# Side-chain swaps on a minibinder for RAD33

The binder covered a mostly helical surface of the DNA repair protein RAD33 from Saccharomycetaceae. This surface combined hydrophobic patches with charged side chains, a polar loop and the target's N-terminal stretch.

Target sequence: MSKSTNVSYERVELFENPKVPIEVEDEILEKYAESSLDHDMTVNELPRFFKDLQLEPTIWKLVRNEDVIIEGTDVIDFTKLVRCTCQLLILMNNLTVIDDLWSMLIRNCGRDVDFPQVALRDHVLSVKDLQKISNLIGADQSSGTIEMISCATDGKRLFMTYLDFGCVLGKLGYLKM

The starting design was a 71-residue minibinder that made most of its contacts through its third helix.

Starting sequence: MSFLDDLFEEIKNSSSSDKEKSLKKALKAIDKYYSKLAEKIKEDEDSEQKLALLKVDYQFQKLRVFKYFFS

The predicted pose of the binder on its target:
């Protein structure tokens, strides 16, 4: 009985609520407080926030506003921002494995041929793209690929980003945490 | 009409007071389905690549089941 590569309830929960060292958590709070001293922090302040935490622009530029805002506004939800930031830190330590698997998906749905000028991490996967992959492996499903994207994005998007995929890998136990 | 579509439709339509039993049943059905797909794929010329894709898809379906029951 081996559990080294199995999806588990514990792995999903751990990645949904990642723990970071207290000094990292304190730095996140400090940078958030600096952006919200005399107003609510808004999406316009995200680039500065991520830069001040020394996150790579090629990664934080992929963050979608809908993942970190109070729904229906451009105001940042602190709890969502902390979760997102902690997840980005984990993904940055796992870029090789994420890139390897993402490139496999991009290649097998033909996006590398169809859009050769798009950088690997800037691609997205649509329902049609995932259906092509399902067809290749013989996993015939007519509506399941929409639900795969909804699962990966918590219903926020009709396409899966590199970061959405990285988070799926985290929940599946592919990432070193 | 597909196995996966039928499985998830059955999950959505079932009312169960025993989430753990329903979860285990769904995961077992997914394991069986994907084991059969893997056997078919092993006969293909590009089987190594297809098996790698299958592994990712298989784990993704298991994640869908977990999130359905424990969102």
């Amino acid at each position: 009985m081996s559990k080294s590569t199995n999806v588990s309830y514990e792995r999903v929960e751990l990645f949904e609520n990642p723990k970071v060292p207290i000094e990292v958590e304190d730095e996140i709070l400090e940078k958030y407080a600096e952006s919200s001293l005399d107003h609510d922090m808004t999406v316009n302040e995200l680039p500065r926030f991520f830069k001040d935490l020394q996150l790579e622009p090629t990664i934080w530029k992929l963050v979608r506003n809908e993942d970190v805002i109070i729904e229906g506004t451009d105001v940042i939800d602190f709890t969502k921002l902390v979760r997102c930031t902690c997840q980005l830190l984990i993904l940055m330590n796992n870029l090789t494995v994420i890139d390897d698997l993402w490139s496999m998906l991009i290649r097998n749905c033909g996006r590398d041929v169809d859009f050769p000028q798009v950088a690997l991490r800037d691609h997205v996967l649509s329902v049609k793209d995932l259906q092509k992959i399902s067809n290749l492996i013989g996993a015939d499903q007519s509506s399941g690929t929409i639900e795969m994207i909804s699962c990966a994005t918590d219903g926020k998007r009709l396409f899966m980003t590199y970061l959405d995929f990285g988070c799926v890998l985290g929940k599946l136990g592919y990432l070193k945490m | 009409m597909s196995f996966l579509d039928d499985l998830f439709e059955e999950i959505k339509n079932s009312s169960s007071s025993d989430k753990e039993k329903s979860l285990k049943k769904a995961l077992k059905a997914i394991d069986k389905y994907y084991s059969k797909l893997a056997e078919k794929i092993k006969e293909d010329e590009d089987s190594e690549q297809k098996l790698a894709l299958l592994k990712v898809d298989y784990q993704f379906q298991k994640l869908r089941v977990f999130k359905y029951f424990f969102s």

The structures and outcomes here are predictions, with no experimental affinity data behind them. Each variant carried one or more swaps in the binder and was compared with the baseline, the best design up to that point.

## 1. A52S+F66L

In the binder's third helix, Ala52 rested on target Met104, while Phe66 lay against target Val7, Ser8 and Tyr9. The calculation strongly disfavored the pair, and no reliable binding mode emerged. A more polar residue at one contact and a smaller one at the other may both have weakened packing, but their effects could not be separated.

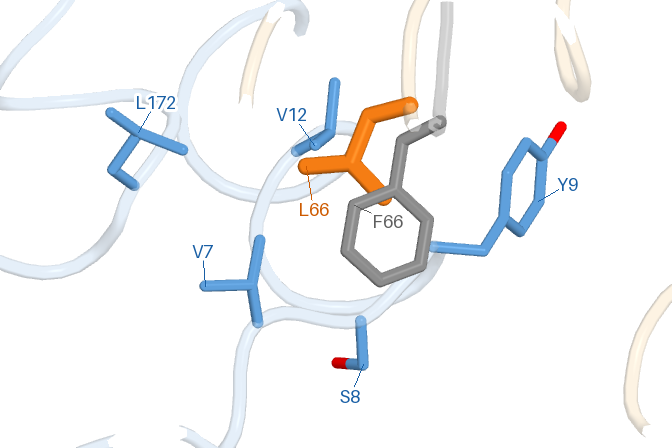
F66L beside target Val7, Ser8, Tyr9, Val12 and Leu172, with the old side chain gray, the new one orange and target residues blue. Here and below, any dashes link polar atoms that lie close in one sampled model; a bond that most other predictions lack is treated as absent in the text.

## 2. Y33W

Binder Tyr33, in the second helix, only grazed the target loop at Gly138, Ala139 and Asp140. Tryptophan was computed to be highly unfavorable, leaving the binder's placement uncertain. The larger ring may have been hard to accommodate, though such faint original contacts explained little.

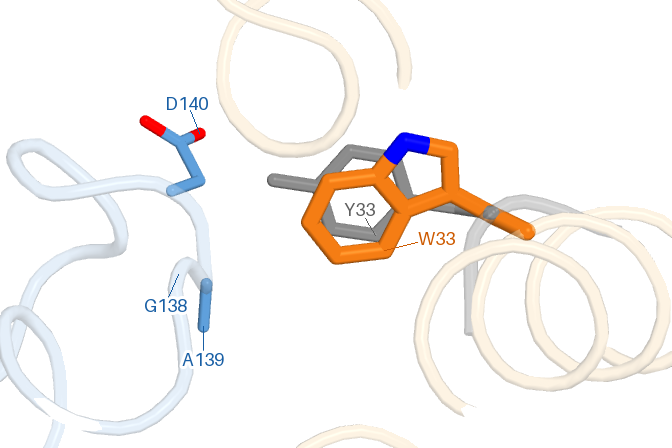
Y33W near target Gly138, Ala139 and Asp140.

## 3. R64L

Arg64, in the binder's third helix, lay along target Glu147, Met148 and Cys151 and formed a salt bridge with the glutamate. Leucine was heavily disfavored by the calculation, which found no dependable arrangement for the complex. It kept hydrophobic character but gave up charge and reach, either of which could have mattered.

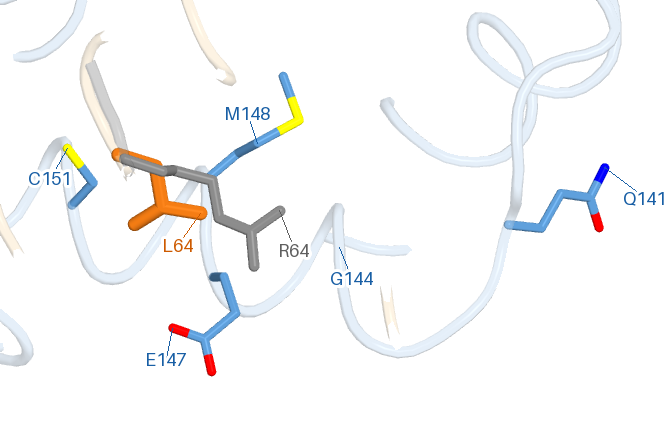
R64L with target Glu147, Met148 and Cys151.

## 4. K50R

Near the start of the third helix, binder Lys50 leaned on target Leu136. The swap was computed to be very unfavorable, and the binder could not be positioned with confidence. Arginine preserved the positive charge, and the lone original contact offered no clear reason for so large an effect.

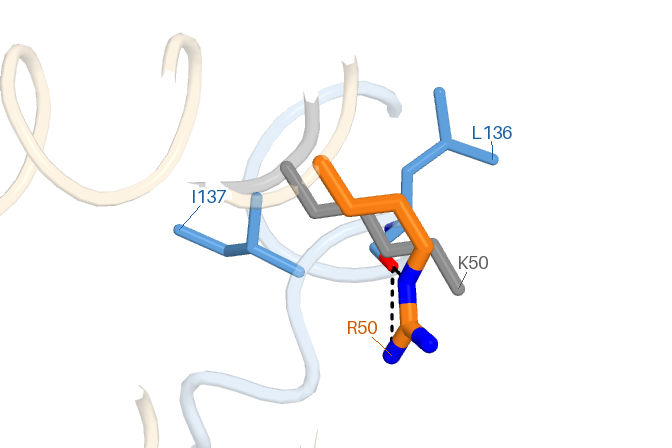
K50R next to target Leu136 and Ile137.

## 5. L37A

From the second helix, binder Leu37 covered target Gly138 and Ala139. The calculation disfavored alanine by a wide margin and gave no trustworthy docked structure. Those small target residues offer little side chain of their own, so the contact probably depended on leucine's reach.

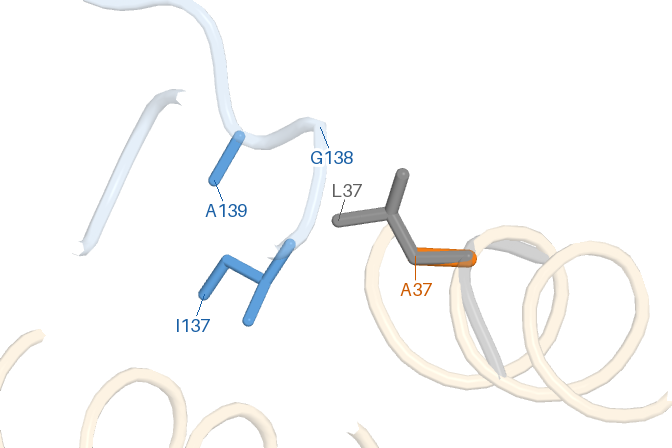
L37A overlaid on the earlier design's pose, beside target Ile137, Gly138 and Ala139.

## 6. R64Q

This variant placed a neutral, polar residue where binder Arg64 paired with target Glu147 and touched Met148 and Cys151. It was computed to be strongly unfavorable, with no well-defined binding mode. Glutamine can donate hydrogen bonds, but like leucine it is shorter and uncharged, suggesting that the site needed arginine's charge, length or both.

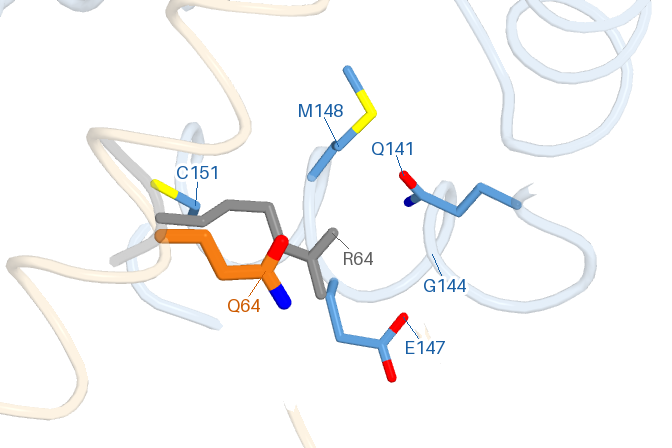
R64Q with target Glu147, Met148 and Cys151.

## 7. F8M+F70L

Binder Phe8, in the first helix, had no consistent target contact, whereas Phe70, at the end of the third, sat against target Tyr9. Together the swaps were disfavored by the calculation. Leu70 still met Tyr9 and Met8 stayed out of contact, but the salt bridge from binder Lys12 to target Glu147 disappeared, as did Arg64's packing on target Met148. The cost may have been indirect and could not be assigned to either swap.

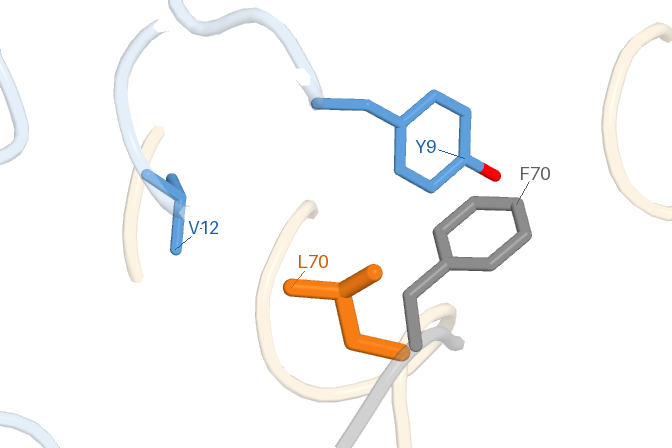
F70L near target Tyr9 and Val12.

## 8. F70R

Here a positively charged side chain replaced binder Phe70 and its ring contact with target Tyr9. The calculation favored this variant, which became the baseline. Arg70 kept the Tyr9 contact and added salt bridges to target Glu13 and Glu16, while binder Leu23 also reached Tyr9. Arginine likely suited the spot because its long stem could pack while its tip engaged the acidic side of the target helix.

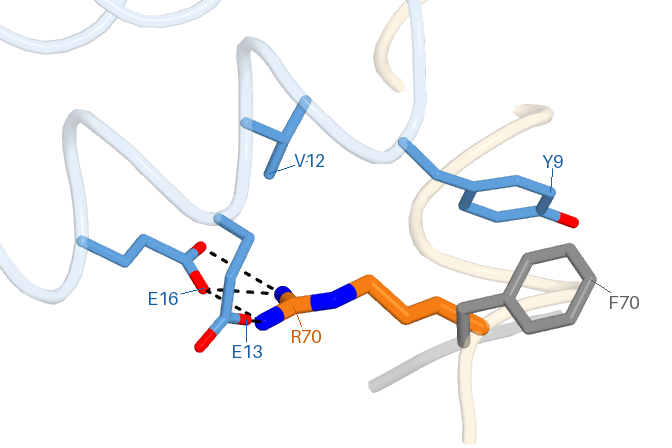
F70R with target Tyr9, Val12, Glu13 and Glu16.

## 9. D5Q+F69M

In the first helix, binder Asp5 touched target Gln141 and hydrogen-bonded to Ser142 and the backbone of Gly144. Binder Phe69, late in the third helix, only brushed target Tyr9. The combination was computed to be unfavorable. Met69 remained peripheral, and Gln5 merely skimmed target Ser143. Binder Ser2 also lost its hydrogen bond to target Asp140. Despite new bonds to Gln141 elsewhere, this loosened hold on the loop was a plausible cause, although neither swap was tried alone.

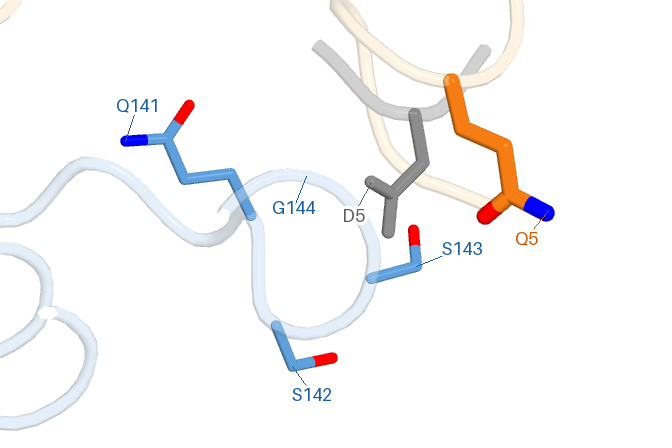
D5Q by the target loop from Gln141 to Gly144.

## 10. Q49E+L63N

Both positions lay in the binder's third helix. Gln49 hydrogen-bonded to target Asn108, and Leu63 nestled among target Cys151, Val168, Lys171 and Leu172. The pair was computed to be favorable and joined F70R in the baseline.

Glu49 kept the Asn108 bond, touched target Met104 and formed a salt bridge with target Arg107. Asn63 retained only Val168 as a packing partner but hydrogen-bonded to Lys171. Binder Val56 and Phe60 gained contacts with target Leu105 and Phe165, respectively. Giving two basic target residues polar partners may have outweighed the lost packing, though the credit belonged to the pair.

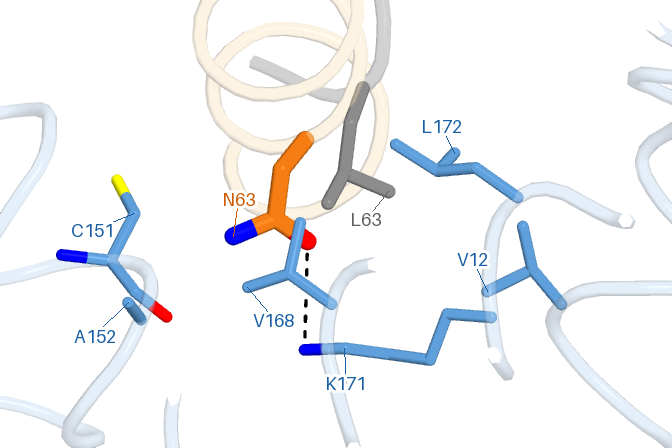
L63N among target Cys151, Val168, Lys171 and Leu172.

## 11. F66L

In the updated baseline, binder Phe66 spanned target Val7, Ser8, Tyr9, Val12 and Leu172. Leucine was computed to be roughly neutral, so the baseline stood. Leu66 kept only the Val7 contact, implying that the ring's wider coverage was dispensable here. That cast suspicion on A52S in variant 1, but the different backgrounds left the question open.

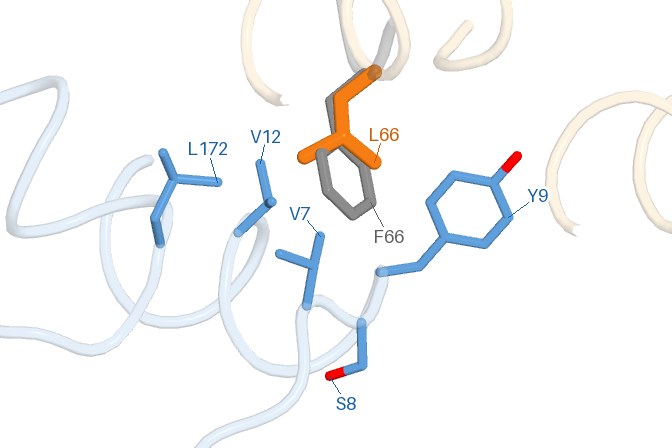
F66L alongside target Val7, Ser8, Tyr9, Val12 and Leu172.

## 12. D57F+F66K

Midway along the third helix, binder Asp57 hydrogen-bonded to target Ser134 and touched Ile137, while Phe66 covered the patch around target Val7. The calculation disfavored replacing both. Phe57 packed widely, against target Leu130, Ile133, Ser134, Ile137 and Met148, but Lys66 reached only Leu172. The binder shifted, losing Asp5's backbone bond to target Ser142 and Lys12's salt bridge to target Glu147. The added hydrophobic contact apparently did not make up for these losses.

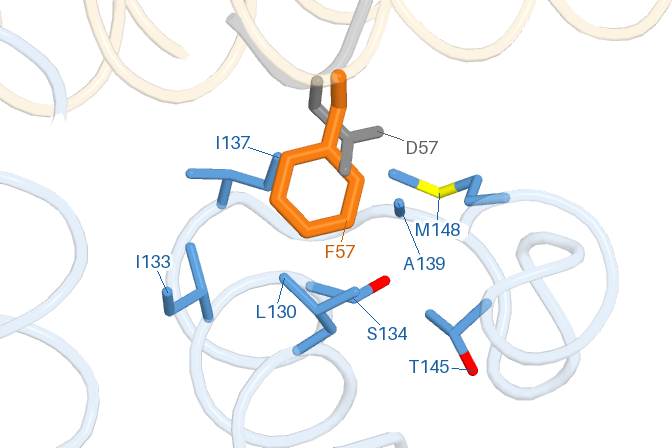
D57F with target Leu130, Ile133, Ser134, Ile137 and Met148.

## 13. Q61F+F66K

Binder Gln61, also in the third helix, hydrogen-bonded to target Gln141, and Phe66 lay on the Val7 patch. This pairing was computed to be markedly unfavorable. Phe61 settled against target Ser143 and Gly144, and Lys66 found no lasting partner. The binder again moved and lost the same links to target Ser142 and Glu147. Removing a hydrogen bond while putting a charge on a largely nonpolar patch may have unseated the helix.

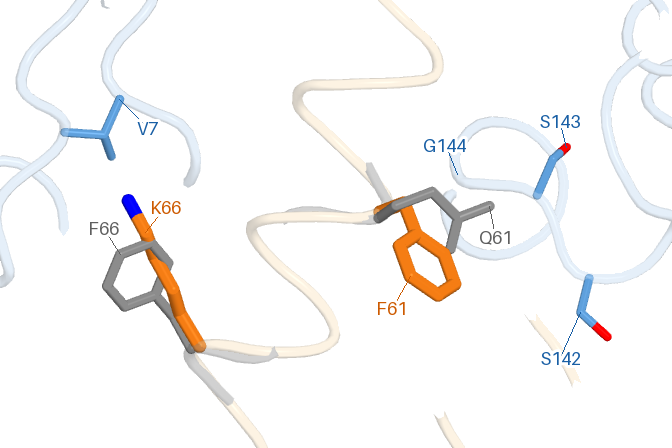
F66K and Q61F near target Val7, Ser142, Ser143 and Gly144, with the old binder overlaid on the new pose.

## 14. Q61F

This time binder Gln61, the partner of target Gln141, was replaced alone. The swap was disfavored by the calculation. Phe61 made only glancing contact with target Gln141 and Met148, and binder Lys12 lost its salt bridge. The ring seemed to surrender a hydrogen bond for little packing in return. The larger penalty in variant 13 suggested that F66K had added harm there.

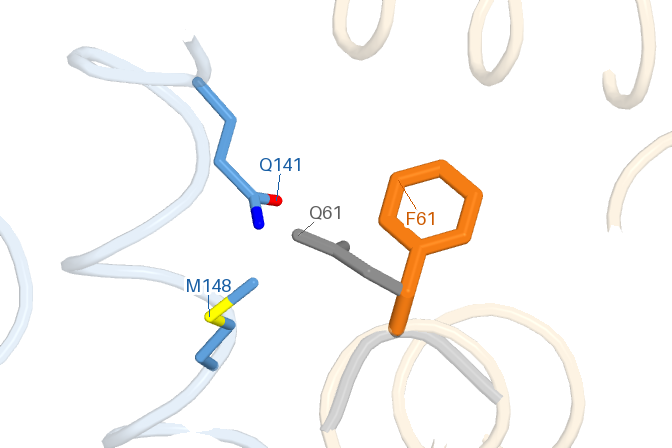
Q61F beside target Gln141 and Met148.

## 15. E20W

Binder Glu20, in the second helix, lay just within reach of target Tyr9. The calculation neither favored nor disfavored tryptophan appreciably, and the swap was not kept. Trp20 did pack against Tyr9, but extra contact at this edge of the interface apparently added little.

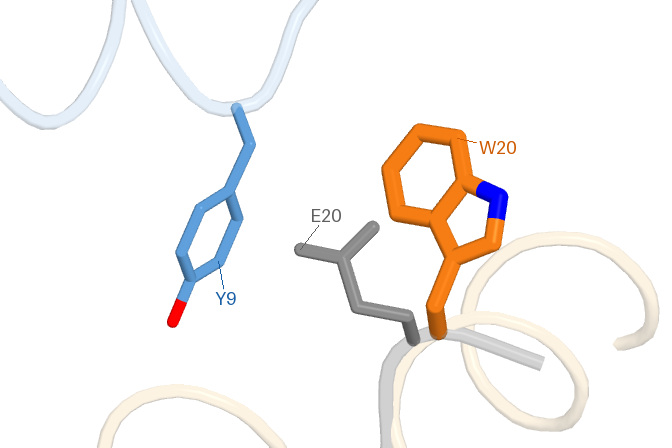
E20W next to target Tyr9.

## 16. I41L+Q61F

Binder Ile41, in the second helix, rested on target Ile137, while Gln61 bonded to target Gln141. The double swap was computed to be unfavorable. Leu41 preserved the Ile137 contact, but Phe61 hardly reached Gln141, and binder Lys12 again parted from target Glu147. The resemblance to Q61F alone pointed to that swap as the likely cause, with no evident rescue from I41L.

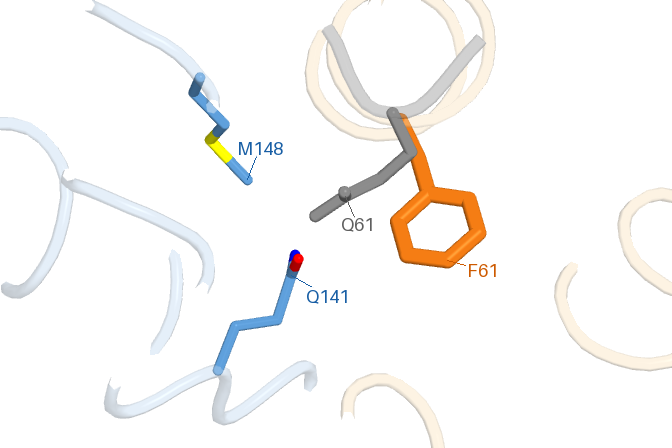
Q61F with target Gln141 and Met148.

## What this target wants from a binder

The best design was variant 10, which carried Q49E+L63N+F70R. It was favored over the start and had a confidently predicted interface.

Final sequence: MSFLDDLFEEIKNSSSSDKEKSLKKALKAIDKYYSKLAEKIKEDEDSEEKLALLKVDYQFQKNRVFKYFRS

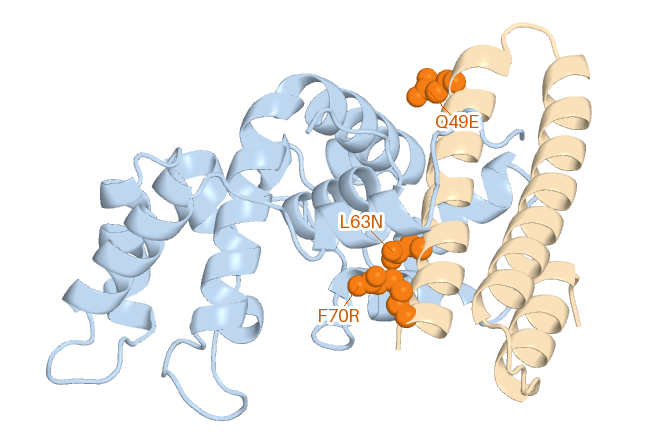
The whole final complex, with the target pale blue, the binder pale orange and side chains that differ from the start as orange spheres.

The predictions favored a hydrophobic center surrounded by well-matched polar groups. In the model, binder Leu53, Val56 and Phe60 covered a target surface that included Met104, Leu105, Met148 and Phe165, although these binder positions were never varied. Binder Leu37 appeared to need its bulk against the target loop.

Around that center, the calculation preferred long, positive side chains facing acids: binder Arg64 at target Glu147, and Arg70 at Glu13 and Glu16. It favored acidic Glu49 and polar Asn63, as a pair, opposite target Arg107 and Lys171. Hydrogen-bonding residues at binder positions 5 and 61 seemed to suit the loop around target Gln141. The salt bridge from binder Lys12 to target Glu147 also looked worth protecting, since every variant seen to lose it was disfavored.

The predictions argued against neutral replacements for binder Arg64, as well as Y33W, L37A, K50R and Q61F. Position 66 tolerated leucine in the final background, while both variants with lysine there were disfavored. Adding aromatic rings brought no computed gain, even where they made more contact.